**Reading a Minibinder Against an ABM Domain, One Change at a Time**

The target is an ABM domain-containing protein from Pseudomonadota, and the binder is a 94-residue minibinder. Structures and binding outcomes here are all computed, plausible perhaps, but not measured.

Target sequence: MYIVIFKATIKQLDATYSEMAQKLRNKALSQFNCVKFEACSENGFEIALSYWNSLEDIKQWQRDAEHLVAQRLGKEKWYQDFSVEICKVERAYSSQNGL

Starting binder sequence: SSLRELVERLPDEMTVEELEEMAKAIRTYLEVMSAELSEAEKRLFREAREMIERRYRERVRSGRDPDREFDPDRLSEDLFILIQAVREEARRQQ

How does the starting design sit? It lays two helices, its second and fourth, against a helical face of the target running from Lys59 to Glu76, with Thr16 and Met20 alongside. On helix 2, binder Thr28, Tyr29, Val32 and Met33 cover a greasy strip around target Val69 and Leu73. Charged residues flank them: binder Glu17 pairs with target Arg63, and binder Glu36 with target Lys77. On helix 4, binder Ser76, Glu77, Leu79 and Phe80 gather around target Arg72. Binder Phe70, in the loop before helix 4, covers target Arg63.

Each variant below is made from the best design so far, called the parent. A variant becomes the new parent only if it is predicted to bind better.

1. Is the variant carrying A25L and Y29L better, worse or a tie? Worse, and by a large predicted margin. Both residues are on helix 2. In the parent, Ala25 only grazes target Ala65 and Val69, while Tyr29 lies against Val69 and Leu73. The variant's pose is not predicted with confidence, so its contacts can't explain the drop. Perhaps the extra bulk at 25 or the lost aromatic ring at 29 matters, but the pair can't be separated.

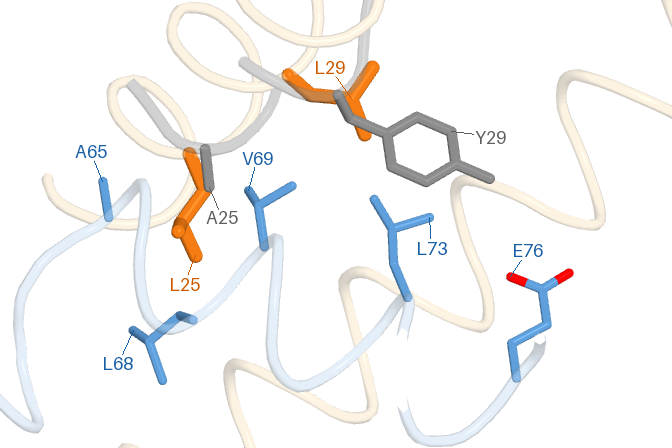
Close-up of A25L and Y29L, with old side chains gray, new ones orange, and the target's Ala65, Leu68, Val69, Leu73 and Glu76 blue. Throughout, dashed lines are the polar contacts of just the one model drawn; a bond that most other predictions lack is treated as absent in the text.

2. With E36K, does the binder become less sticky toward the target? Yes, much less sticky, according to the prediction. Glu36, near the end of helix 2, forms a salt bridge with target Lys77, although target Asp14 places a like charge nearby. The variant has no reliable modelled pose. The likely reason is charge: lysine would face Lys77 with the same sign, and any attraction to Asp14 evidently doesn't make up for that.

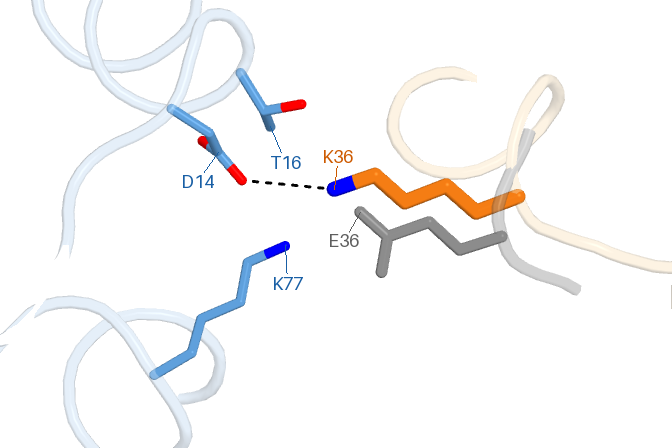
Close-up of E36K, with the target's Asp14, Thr16 and Lys77.

3. Do the T28M variant and the parent bind about equally? No; the variant is predicted to bind far worse. Thr28, on helix 2, touches target Glu66 and Val69. Methionine keeps both contacts and adds Met20. Elsewhere, though, binder Ser76 loses its two hydrogen bonds to target Arg72, one from its backbone and one from its side chain. The larger side chain may gain locally at the expense of helix 4.

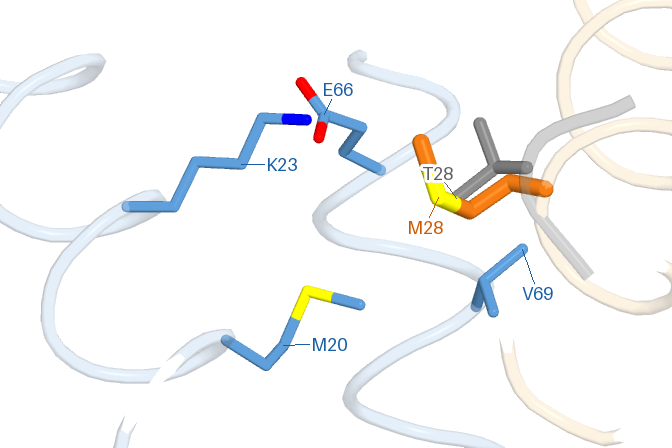
Close-up of T28M, with the target's Met20, Lys23, Glu66 and Val69.

4. What do E21A, Y29W, V32A and R87M do to binding together? They weaken it greatly in the prediction. In the parent, the Glu21 side chain hydrogen-bonds to the backbone of target Ala65, Tyr29 covers Val69 and Leu73, Val32 reaches Thr16, Met20 and Leu73, and Arg87 on helix 4 just grazes Glu76. The new pose is too uncertain to read. Alanine offers less greasy surface at 32, which may contribute, but no single change can be blamed.

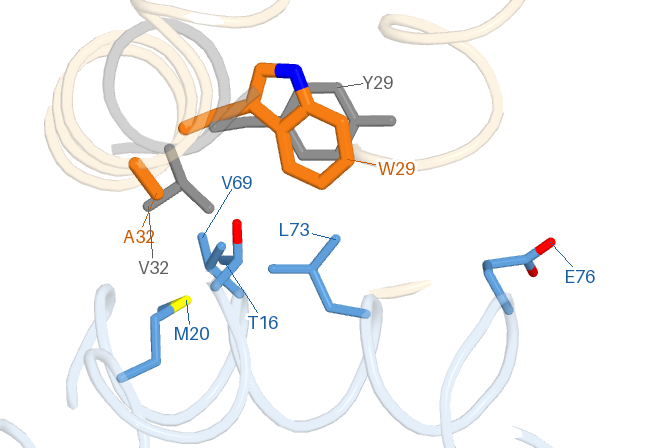
Close-up of Y29W and V32A, with the target's Thr16, Met20, Val69, Leu73 and Glu76.

5. Should F80G be considered a gain-of-binding variant? Yes, it is predicted to bind better, and it becomes the new parent. Phe80, on helix 4, rests on target Arg72; glycine, with no side chain, makes only slight contact there. In exchange, binder Lys24 now lies against target Ala65 and binder Ile83 against Arg72. Removing a bulky ring may let its neighbors settle closer.

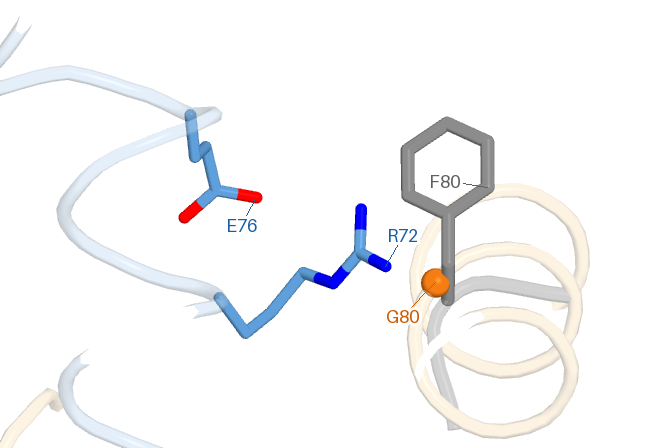
Close-up of F80G, with the target's Arg72 and Glu76.

6. Is the variant with E21R, E36K, F70I and L79V better, worse or a tie? Worse, with a large predicted loss. In the parent, Glu21 hydrogen-bonds to the Ala65 backbone, Glu36 pairs with Lys77, Phe70 covers Arg63, and Leu79 on helix 4 covers Arg72. No dependable pose shows what replaces these contacts. E36K is a strong suspect, since it was predicted to be very costly alone; the other three remain unjudged.

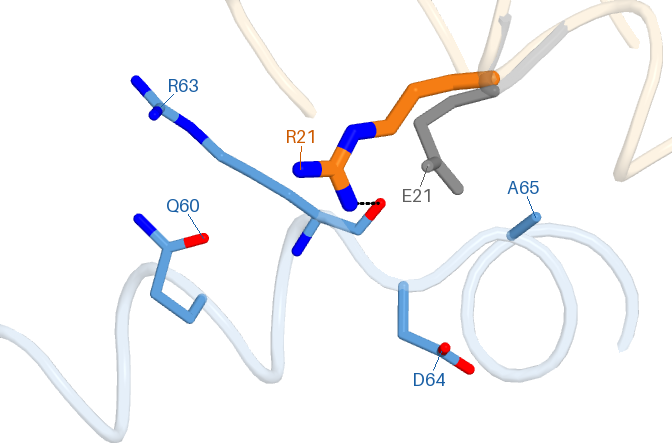
Close-up of E21R, with the target's Gln60, Arg63, Asp64 and Ala65.

7. With M33R, does the binder become less sticky? Yes, the prediction has it less sticky. Met33, on helix 2, lies against target Leu73. Arginine still covers Leu73 and adds a salt bridge with target Glu76, but it also brings its positive charge close to Lys77. That repulsion, along with the loss of a greasy side chain beside leucine, may outweigh the new pairing.

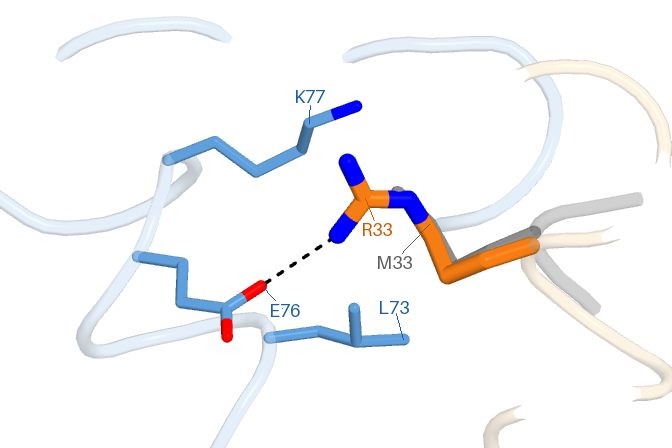
Close-up of M33R, with the target's Leu73, Glu76 and Lys77.

8. Do the variant with T28I and I83T and the parent bind about equally? No; the variant is predicted to bind better, and both changes carry forward. On helix 2, Ile28 keeps Glu66 and Val69 and adds Ala65. On helix 4, Thr83 gives up contact with Arg72 for a hydrogen bond to Glu76. Binder Tyr29 also gains Arg72 and Leu79 gains Val69, while Glu17 loses its salt bridge with Arg63 and Ser76 its backbone hydrogen bond to Arg72. Isoleucine is greasier than threonine, which probably suits Ala65 and Val69, but the two changes share the credit.

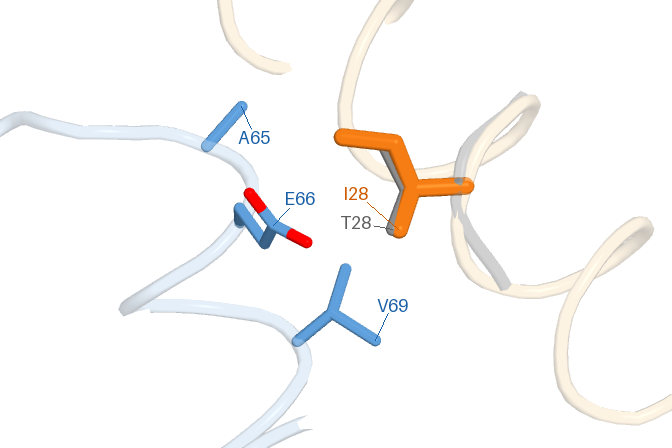
Close-up of T28I, with the target's Ala65, Glu66 and Val69.

9. What do V16I, E21R, D73E and S76D do to binding together? They strengthen it in the prediction, and all four are kept. Residues 16 and 73 have no steady target contact before or after. Arg21's side chain hydrogen-bonds to the backbone of Arg63, instead of Ala65's, and also covers Ala65. Asp76 gains salt bridges with Arg72 and Lys75 and a backbone hydrogen bond to Arg72, where Ser76 made only slight contacts. Leu75 and Leu79 lose their contacts with Leu68 and Val69. A negative charge between two positive ones is a plausible source of the gain, though not an isolated one.

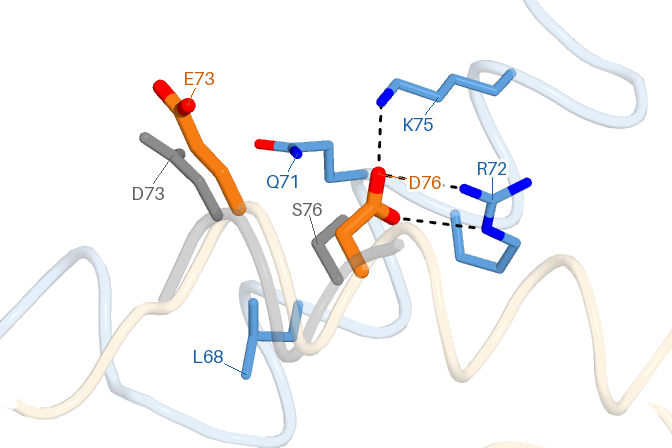
Close-up of S76D and D73E, with the target's Leu68, Gln71, Arg72 and Lys75.

10. Should the variant with L79D and R87T be considered a gain of binding? No, it loses a great deal of predicted binding. Both residues are on helix 4: Leu79 covers target Arg72, and Arg87 now forms a salt bridge with Glu76. The variant's pose is not trustworthy. Threonine cannot keep that salt bridge, and aspartate gives up leucine's greasy surface, but which matters more is unknown.

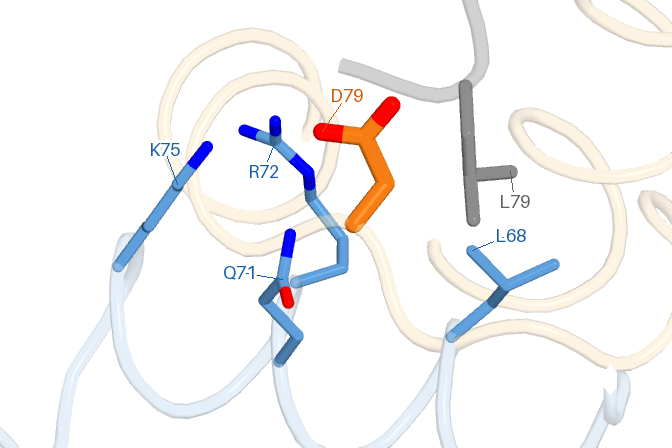
Close-up of L79D, the variant laid onto the earlier design's pose, with the target's Leu68, Gln71, Arg72 and Lys75.

11. Is the variant with E17Y and I28M better, worse or a tie? Worse, the prediction says. Tyr17 still touches target Arg63 but loses glutamate's salt bridge. Met28 keeps Ala65 and Glu66 but drops Val69. Arg21 also loses its hydrogen bond to the Arg63 backbone and its contact with Ala65. Losing a negative charge beside arginine is one likely cost, though the two changes came together.

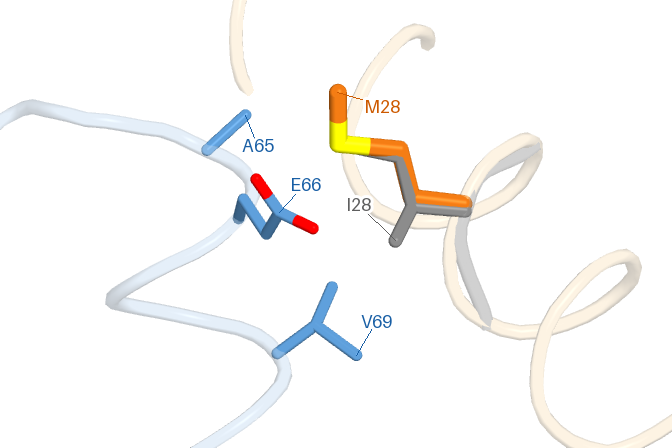
Close-up of I28M, with the target's Ala65, Glu66 and Val69.

12. With L75I and R87A, does the binder become less sticky? No, it is predicted to be about equally sticky, and the parent stays. Residue 75, on helix 4, grazes target Leu68 either way, as expected from two greasy side chains of equal size. Ala87 loses the salt bridge with Glu76, so that pairing seems to add little, unless L75I quietly compensates.

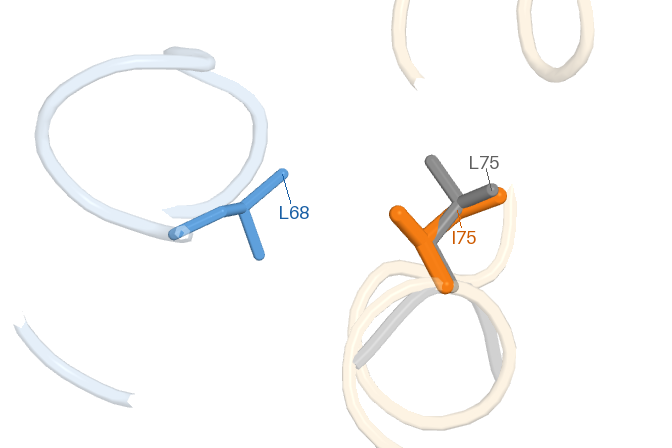
Close-up of L75I, with the target's Leu68.

13. Do the variant with R21E and D76S and the parent bind about equally? No; the variant is predicted to bind worse. These changes restore two starting residues. Glu21 again hydrogen-bonds to the Ala65 backbone, while Ser76 loses the salt bridges with Arg72 and Lys75 and the backbone hydrogen bond to Arg72. Binder Glu69 also loses its salt bridge with Lys59. Leu75 and Leu79 regain Leu68 and Val69, but that isn't enough. Lost charge pairing probably matters most.

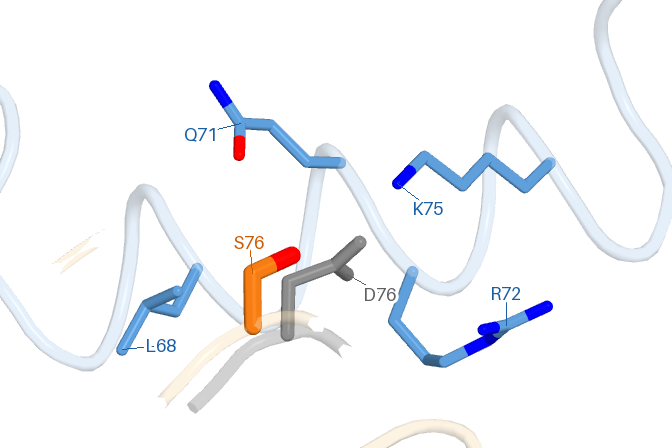
Close-up of D76S, with the target's Leu68, Gln71, Arg72 and Lys75.

14. What do E17D, V32F, D76E and G80V do to binding together? They weaken it greatly in the prediction. Phe32 touches Thr16, Glu19, Met20 and Lys23, where Val32 touches only Met20, and Val80 covers Arg72. But the shorter Asp17 loses Arg63, and Glu76 keeps Lys75 while losing Arg72. Arg21 also leaves Ala65, and Thr83 trades Glu76 for Arg72. The lost charge pairs are a likely part of the cost, but the four can't be untangled.

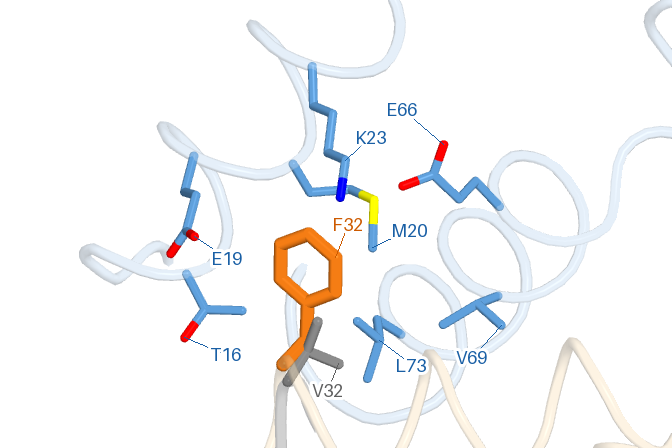
Close-up of V32F, with the target's Thr16, Glu19, Met20, Lys23, Glu66, Val69 and Leu73.

15. Should the variant with Y29N, F70Y, D76N and E77L be considered a gain of binding? No, the predicted loss is large. Tyr29 covers Val69, Arg72, Leu73 and Glu76 and hydrogen-bonds to Glu76; Asn29 only grazes Val69 and Leu73. Asn76 touches Leu68 and Lys75 but, being uncharged, forms no salt bridge. Tyr70 still covers Arg63, and Leu77 loses a slight contact with Arg72. The smaller, ringless Asn29 and the neutral Asn76 are the likeliest culprits.

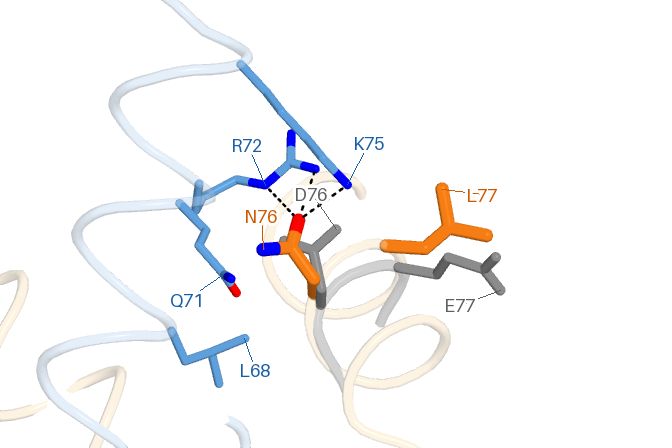
Close-up of D76N and E77L, with the target's Leu68, Gln71, Arg72 and Lys75.

16. Is the variant with K24S, I28T, F70T and T83D better, worse or a tie? Worse, again by a large predicted margin. Ser24 just brushes Ala65, which Lys24 covers, and Thr28 loses Ala65. Thr70 keeps touching Arg63 and adds a backbone hydrogen bond to it. Asp83 swaps a hydrogen bond with Glu76 for a like charge beside it, and Arg87 loses its salt bridge there. That repulsion may contribute, but the blame is shared.

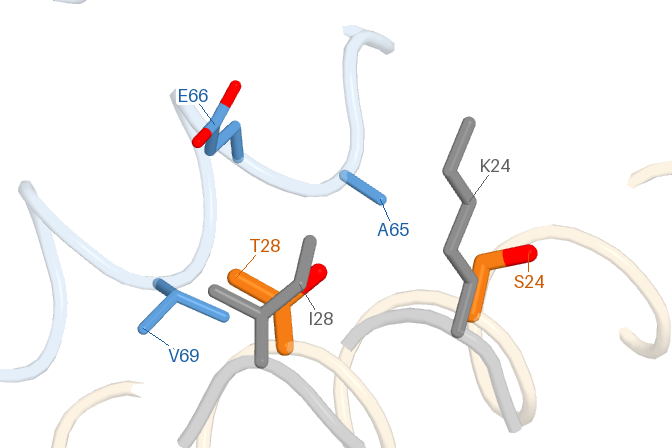
Close-up of I28T and K24S, with the target's Ala65, Glu66 and Val69.

17. With V32W, does the binder become less sticky? No, it is predicted to be about equally sticky, so the parent stands. Trp32 keeps Met20 and adds Thr16 and Glu19. The extra contacts bring no predicted benefit, and the contacts don't say why. The position seems to accept a large aromatic side chain without rewarding it.

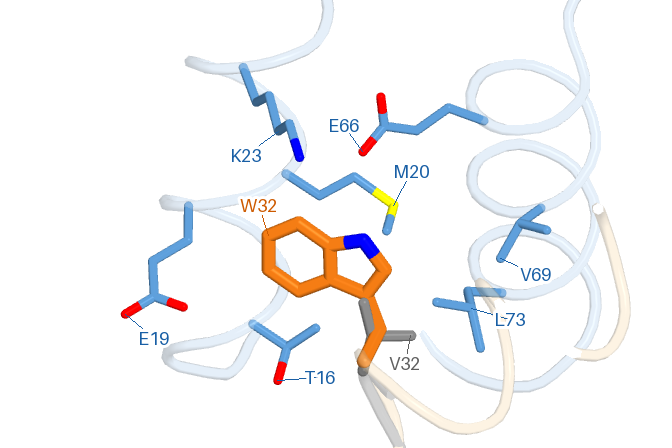
Close-up of V32W, with the target's Thr16, Glu19, Met20, Lys23, Glu66, Val69 and Leu73.

Which design is best overall? It is the parent that emerged from V16I, E21R, D73E and S76D, which also carries F80G, T28I and I83T. It is predicted to bind far better than the starting design, with a confident modelled interface.

Final binder sequence: SSLRELVERLPDEMTIEELERMAKAIRIYLEVMSAELSEAEKRLFREAREMIERRYRERVRSGRDPDREFDPERLDEDLGILTQAVREEARRQQ

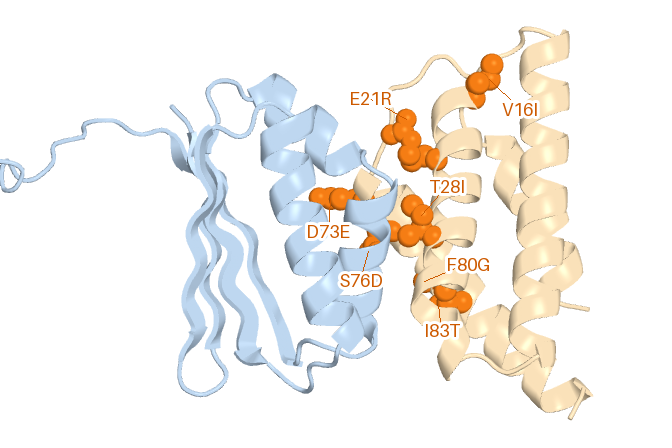
The whole final complex, target pale blue and binder pale orange, with the side chains that differ from the start as orange spheres.

What does this target want from a binder? The predictions favor a greasy helix 2 with charges matched around it. Position 28 favors isoleucine: methionine was costly alone, and both methionine and threonine appeared in losing combinations after isoleucine was in place. Position 29 favors tyrosine, since leucine, tryptophan and asparagine all sat in losing sets, though none was tested alone. Position 32 needs a greasy side chain but is relaxed about size, with valine and tryptophan predicted about equal. Position 33 favors methionine over arginine.

Charge should answer charge. Glutamate at 36, facing target Lys77, has the clearest support, because lysine there was very costly alone. Aspartate at 76, between target Arg72 and Lys75, is favored over serine, glutamate and asparagine, and glutamate at 17 suits Arg63, but these rest on combined changes. So does arginine at 21, which reaches the Arg63 backbone. The salt bridge from Arg87 to Glu76 looks dispensable.

On helix 4, glycine at 80 is favored over phenylalanine, and leucine at 79 is the safer choice, as valine and aspartate appeared only in losing sets. What should be avoided? Positive charge near Lys77, negative charge at 83 beside Glu76, and added bulk judged only by the contacts it gains: T28M and V32W both gained contacts without any predicted improvement in binding.